The binder covers a surface on a DUF3786 domain-containing protein from Alphaproteobacteria, made of a largely hydrophobic helical face, the N-terminal strand and the loop that follows it. The binder is a nanobody, numbered sequentially along its chain.

Target sequence: MIVGDCRVFAIESGITEAVENLSQLALGFFVIYVGGRAFGVRQPDASMLGCSFNAVEYRLQRRGTHVAPIPDDVPAAEVAAAYLDAFYRDTARTDYFGISRHQFVDALQSSGAIWAPDGDEAFDDGSHILQFDVDSRVRIIAFLNTGAPDDLPQTISEEWMGADLFYAIVSGWKTLFSMERTNRLKAITTRPPAV

Starting binder: EVQLVESGGGLVQAGGSLRLSCAASGFTFGILLAYWYRQAPGKEREWVAAITSGGSTLYADSVKGRFTISRDNSKNTVYLQMNSLKPEDTAVYYCNVLVALSRDEAGEYWGQGTQVTVSS

Backbone model:
């Protein structure tokens, strides 16, 4: 199931097995397309999709608040490099666009700009996705943490798009995923018990 | 101004077929998502089928294997092919679309509905 335009921004998911547990929801995959690149593990058993659904729901509920103190004219490559430095590499860098490392980490975490955080199995391919609300627009920066810093620029995708269109795609995915999961649960519950 | 025109409804005998159309106009970027819903007299509106921008399809259990949703992007039209029709398929069928109005805006729209009547 793909919602949006993969050349710009889209969400793709697949359900392998729907489950009744509301924290898990389904076994499958959840992948985000930014600028024609796919981010996430596209495998039938990549993750339980409860985390993916909750992240979408949080993002929709908090529309307009994903704001961090990063100037709009900072290139996506510099934002991605600063992110990986602050969260994983702990170099001697002390300035992050006019604030401290601690302030930078706190701002990204508290704003909810981090869509694909570390520990989400859907993004175990090393994918990182930052989404910012910028007035009537959204900035999406996606990249990979490959462990090879020189490779980072080659992994970066960035898109700017209208906030209404972005959140309509995200909301549309939530609606269709919910319908698909419910439909697959009904098929399970209408089966005769095996004996 | 976005407009939806549903057509293709009517009276058909059980076991027969109908093809519904939902033609959309008044936008630049196209249909992101399309749905068919139906409402029988005295019942709540129920979802029937969905199609994504990528062409992925999803069906309610009651119509799976009998109904097929499709789209023609060149005409901005969504179709519902209904085969092996049953009296319980009798309802008003509604097209619902989420459209990209521009590079910045989206909107959700409903058609006026088309009557499908299946006689036994």

All structures and binding effects here come from computation and are not experimental findings. Each mutant changes binder residues in the incumbent, the best design so far, and is compared with it.

## Mutant 1

What does L32->V + A50->F + S56->M do to binding?

Prediction: It greatly impairs binding. Originally, binder L32 grazes target L165 and I169, A50 grazes target L176, and S56 target M1 and I2. The mutant has no reliable pose to explain the loss, and the starting design stays.

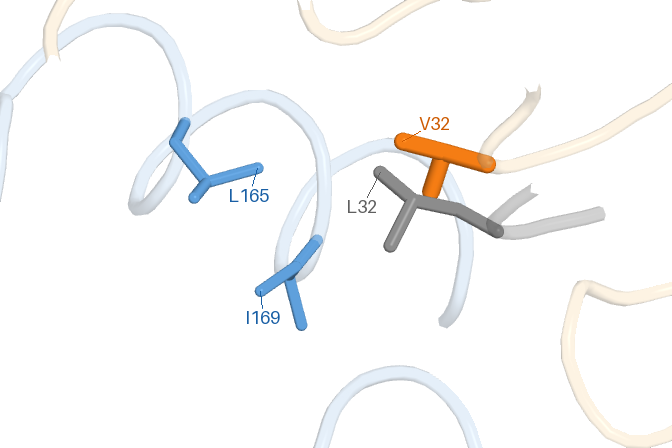
L32->V beside target L165 and I169, with the old side chain gray, the new orange and the target blue. In every panel, a dashed line is a polar contact in that particular model; the text goes by what most predictions agree on, which may be fewer bonds.

## Mutant 2

True or false: L32->E + Y35->W + L58->H would boost affinity.

Prediction: False; affinity falls sharply. In the incumbent, Y35 rests on target L176 and M179, and L58 on target M179 and E180. The mutant cannot be placed reliably, but polar replacements for both leucines may suit this greasy face poorly.

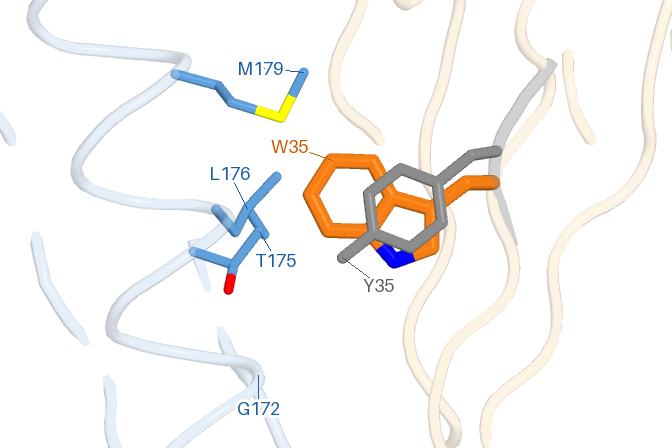
Y35->W near target T175, L176 and M179.

## Mutant 3

Will S56->A + L58->R let the binder engage more strongly?

Prediction: No, far less strongly. Binder 56 loses its hydroxyl near the target strand, and a charge replaces the leucine against target M179. Either could matter, as no dependable pose emerges.

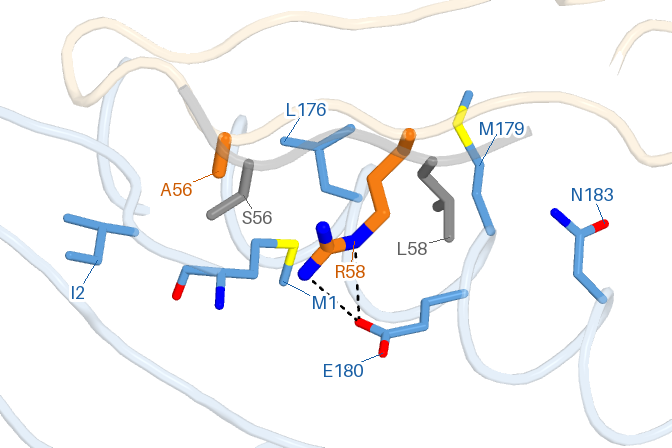
S56->A and L58->R with target M1, I2, M179 and E180.

## Mutant 4

Imagine the incumbent with S53->F + A100->T + L101->Y. How does affinity compare?

Prediction: Lower. S53 hydrogen-bonds to the target G4 backbone, whereas phenylalanine only brushes G4 and D5. Binder 100 still skims target L165, and 101 remains without steady contact. Binder L33 loses its packing on target L176.

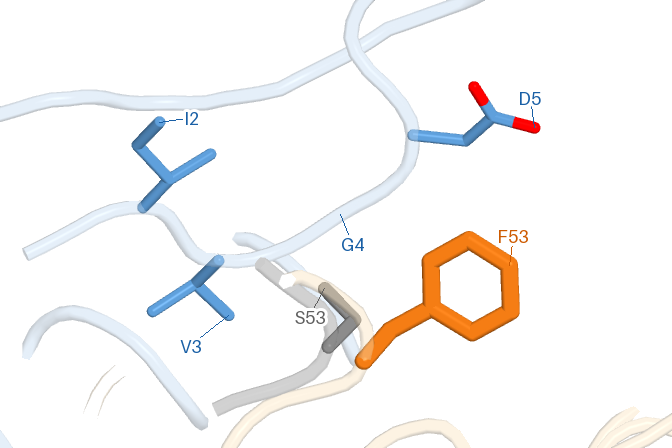
S53->F beside target G4 and D5.

## Mutant 5

How does L98->W + R103->Q affect binding?

Prediction: It impairs binding. Both positions keep their contacts, 98 against target A168 and 103 lightly with target G162 and L165. Binder T52 and S56 gain contacts with the target strand, but L33 and A106 lose helix packing, perhaps displaced by the tryptophan's bulk.

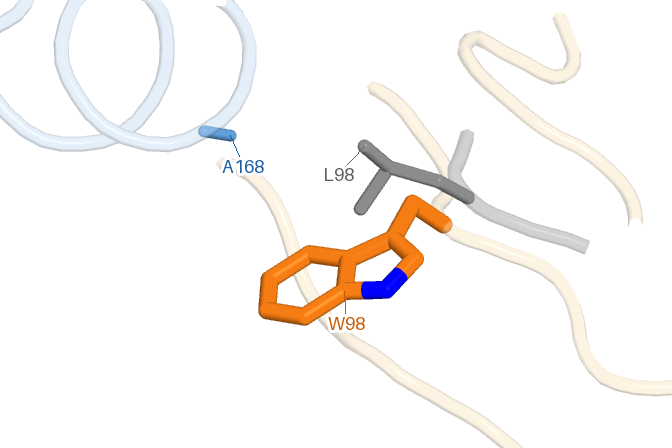
L98->W against target A168.

## Mutant 6

True or false: Y35->S + S102->T + E105->D would raise affinity.

Prediction: False; affinity drops. Serine cannot replace the ring's packing on target L176 and M179, a plausible cause. Binder 102 loses its light touch on target L165, and 105 still holds a negative charge near target D164.

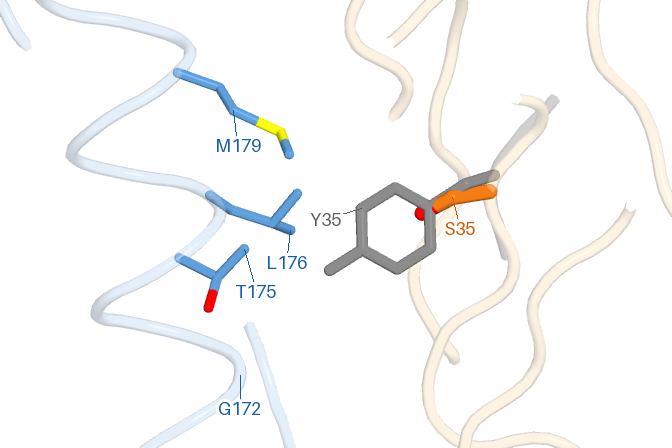
Y35->S facing target L176 and M179.

## Mutant 7

Will L32->K + S53->F strengthen engagement?

Prediction: No, it becomes much weaker. Lysine abandons the leucine's light contact with hydrophobic target L165 and I169. Phenylalanine trades the bond to target G4 for packing on D5, and binder L33 slips off target L176.

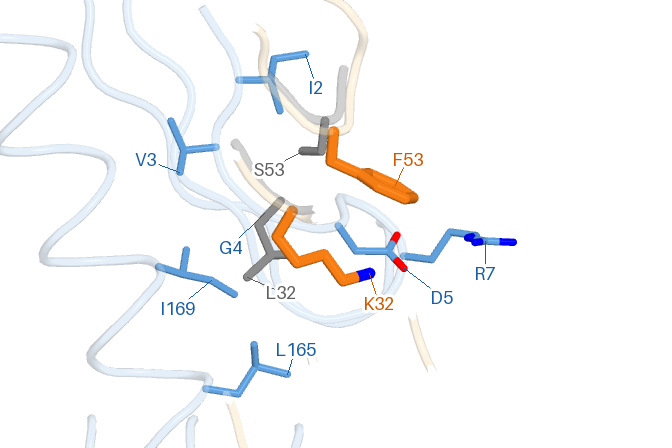
L32->K and S53->F with target G4, D5, L165 and I169.

## Mutant 8

Suppose the incumbent carries S53->H + L58->V + A106->P. How does affinity compare?

Prediction: Lower. Histidine merely grazes target G4, and the shorter valine keeps target E180 but loses M179. Proline widens the contact at 106 from target L165 to D164 and A168 too, and binder R103 gains a salt bridge to target E159, yet these gains apparently fall short.

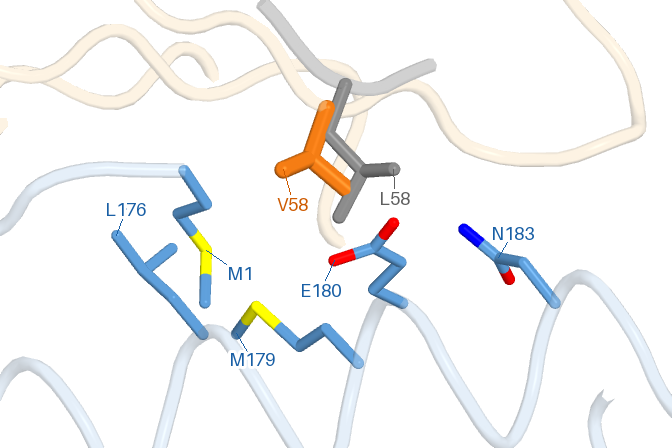
L58->V near target M179 and E180.

## Mutant 9

What effect does Y35->F + S56->V + S102->A have on binding?

Prediction: It impairs binding severely. Phenylalanine retains the tyrosine's packing and adds target T175, but binder 56 and 102 lose their faint contacts. Binder T52 and D104 lose hydrogen bonds to the backbones of target I2 and G162, suggesting a loosened fit.

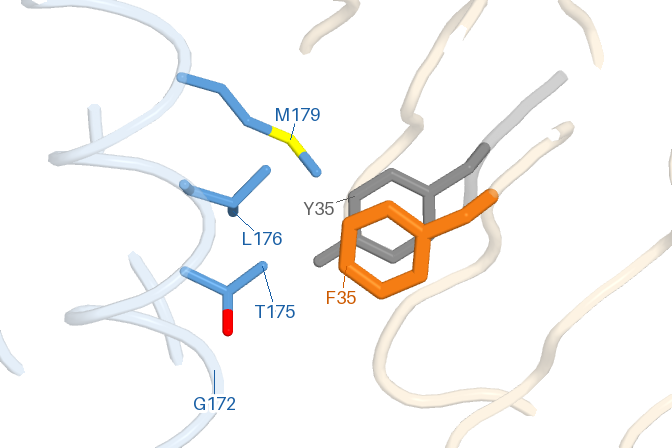
Y35->F against target T175, L176 and M179.

## Mutant 10

True or false: L33->G + S102->Y would improve affinity.

Prediction: False; affinity plunges. Glycine removes a side chain lying against target V3, G172 and L176, while tyrosine adds bulk where serine skims target L165. Without a trustworthy pose, the cause stays open.

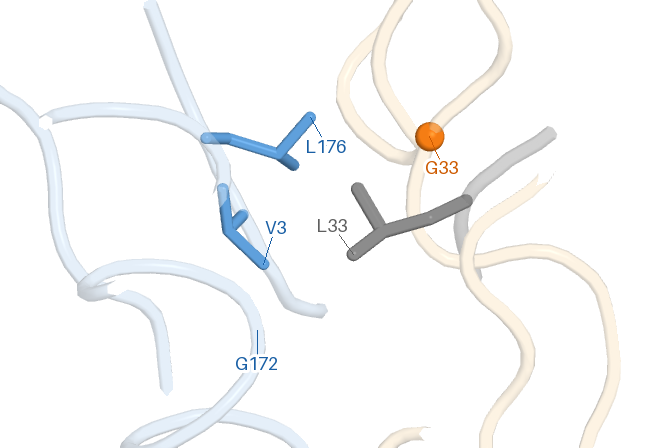
L33->G near target V3, G172 and L176.

## Mutant 11

Will S53->R + L98->K + D104->V tighten the binder's hold?

Prediction: No, it weakens greatly. The changes remove the serine bonded to target G4, put a charge by target A168, and replace an aspartate bonded to target G162. The mutant's placement is too uncertain to separate their effects.

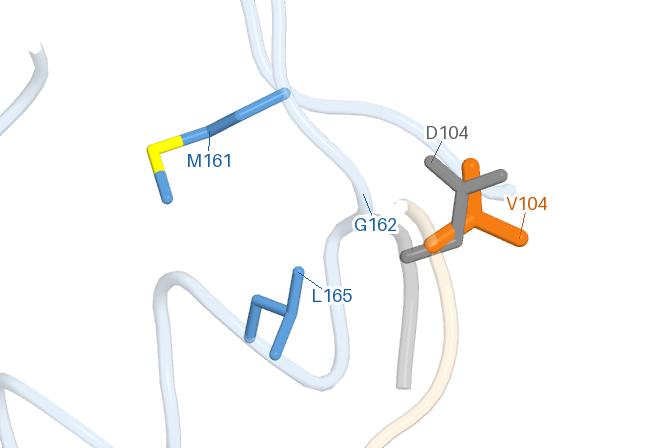
D104->V beside target G162 and L165.

## Mutant 12

Picture the incumbent with G54->A + S56->N. How does affinity compare?

Prediction: Higher. Both positions previously only brush the target strand. Alanine's methyl now packs on target I2, while asparagine rests on target M1 and hydrogen-bonds to the I2 backbone. Either may help, and this mutant becomes the incumbent.

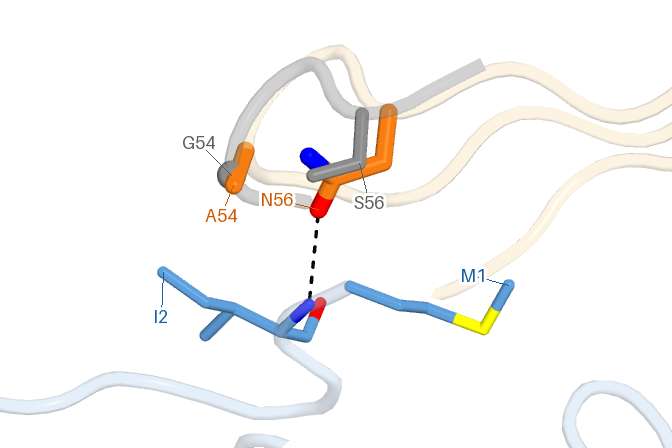
G54->A and S56->N against target M1 and I2.

## Mutant 13

What does S53->L + A106->V do to binding?

Prediction: It enhances binding. Leucine exchanges the bond to target G4 for packing on D5, so that bond appears dispensable. Valine reaches beyond target L165 to D164 and A168, plausibly covering the helix better than alanine. Both changes are carried forward.

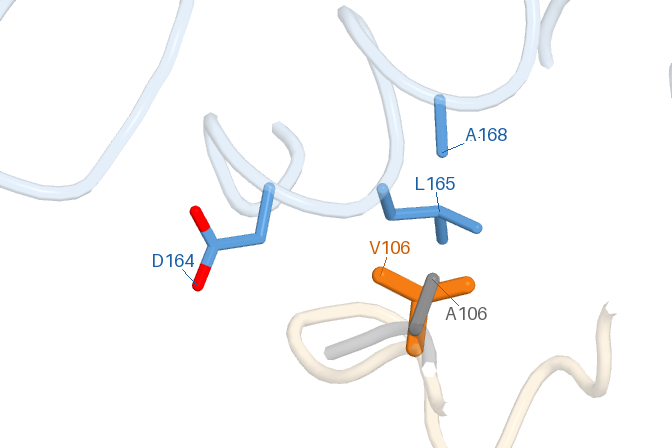
A106->V against target D164, L165 and A168.

## Mutant 14

True or false: L32->I + L53->W would increase affinity.

Prediction: False; affinity falls steeply. L32 now packs on target I169, but the differently branched isoleucine only grazes it. Tryptophan contacts target D5 as leucine does, so its bulk seems to buy nothing. The incumbent stays.

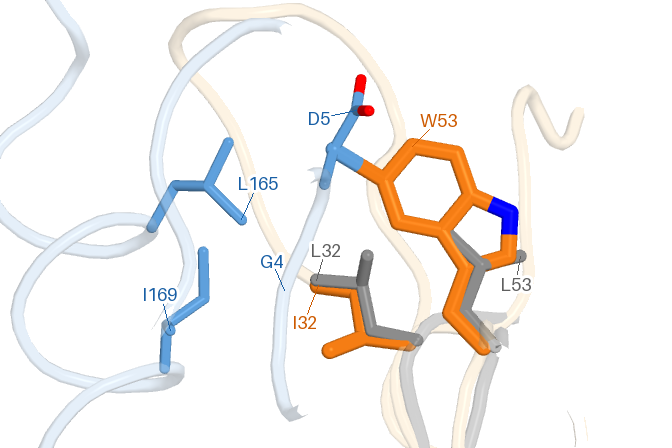
L32->I and L53->W with target G4, D5, L165 and I169.

## Mutant 15

Will Y35->V + R103->N make engagement stronger?

Prediction: No, weaker. Valine loses the ring's packing on target L176 and just reaches M179. Asparagine gives up the arginine's salt bridge to target E159 and its backbone bond to G162. Neither change is kept.

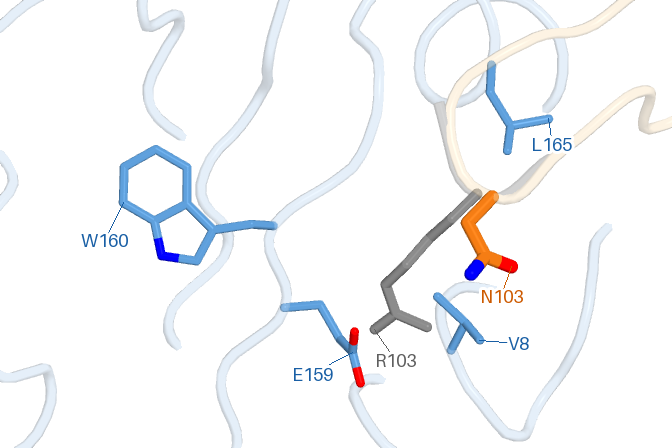
R103->N near target E159 and L165.

## Mutant 16

Consider the incumbent with N56->S + L98->I + A100->I. How does affinity compare?

Prediction: Higher. Serine preserves the asparagine's contacts with target M1 and I2. Binder 98 leaves target A168, but I100 turns a faint touch on target L165 into packing, and L32 settles onto target L165 and A168. This nonpolar cover may outweigh the lost bonds from binder R103 to target E159 and binder D104 to target G162. The mutant becomes the incumbent.

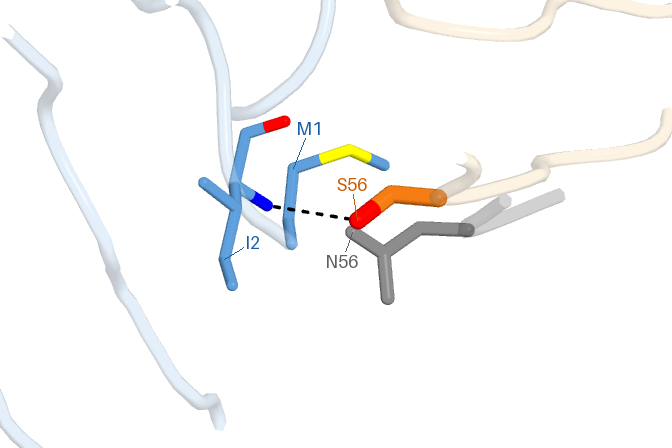
N56->S beside target M1 and I2.

## Mutant 17

How does L53->Y + S56->M alter binding?

Prediction: It greatly impairs binding. Tyrosine packs on target D5, which leucine now only skims. Methionine, however, loses the serine's packing on target M1 and bond to I2, and binder T52 and A54 stop packing on I2. A weaker hold on the strand may explain the loss, and the incumbent stays.

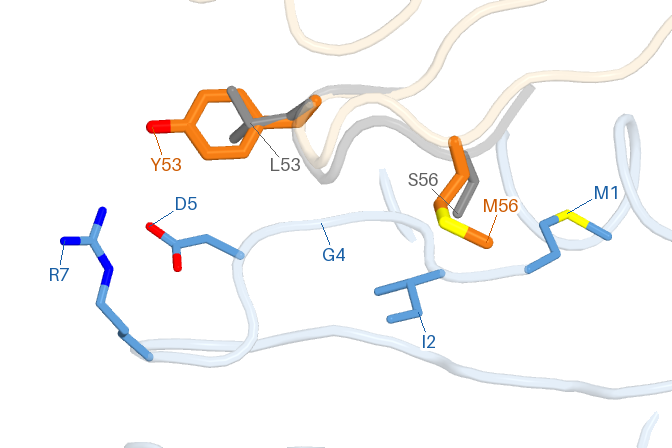
L53->Y and S56->M with target M1, I2, G4 and D5.

## What the target wants

Mutant 16 is the best design, predicted to bind far better than the start, with a confidently modelled interface. Its net changes are S53->L + G54->A + L98->I + A100->I + A106->V.

Final binder: EVQLVESGGGLVQAGGSLRLSCAASGFTFGILLAYWYRQAPGKEREWVAAITLAGSTLYADSVKGRFTISRDNSKNTVYLQMNSLKPEDTAVYYCNVIVILSRDEVGEYWGQGTQVTVSS

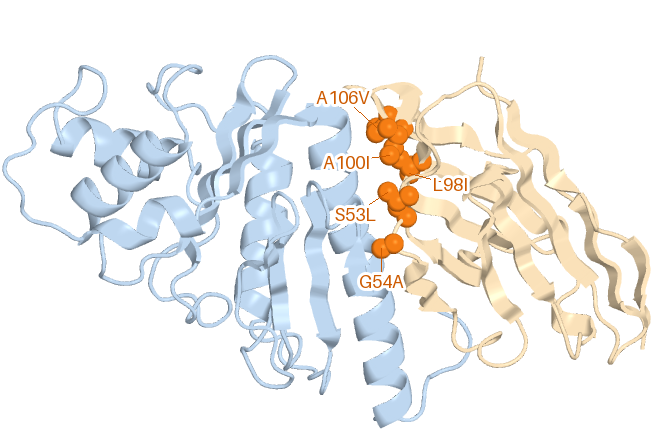
The final complex, with the target pale blue, the binder pale orange and side chains differing from the start as orange spheres.

Because changes always come in groups, preferences at single positions are inferences. The predictions favor aliphatic side chains, binder L32, I100 and V106, over the target patch of L165, A168 and I169. Farther along the helix, they favor keeping binder Y35, W47 and L58 against target L176 and M179, with the binder Y59 backbone bonded to target N183.

At the target's N-terminal strand, they favor small residues: binder A54 for packing, and T52 with serine or asparagine at 56 for hydrogen bonds to the I2 backbone. Leucine is tolerated at binder 53.

The predictions discourage rings or arginine at binder 53, nonpolar residues at 56, and the replacements tried for L32, L33, Y35 and L58, even the conservative ones.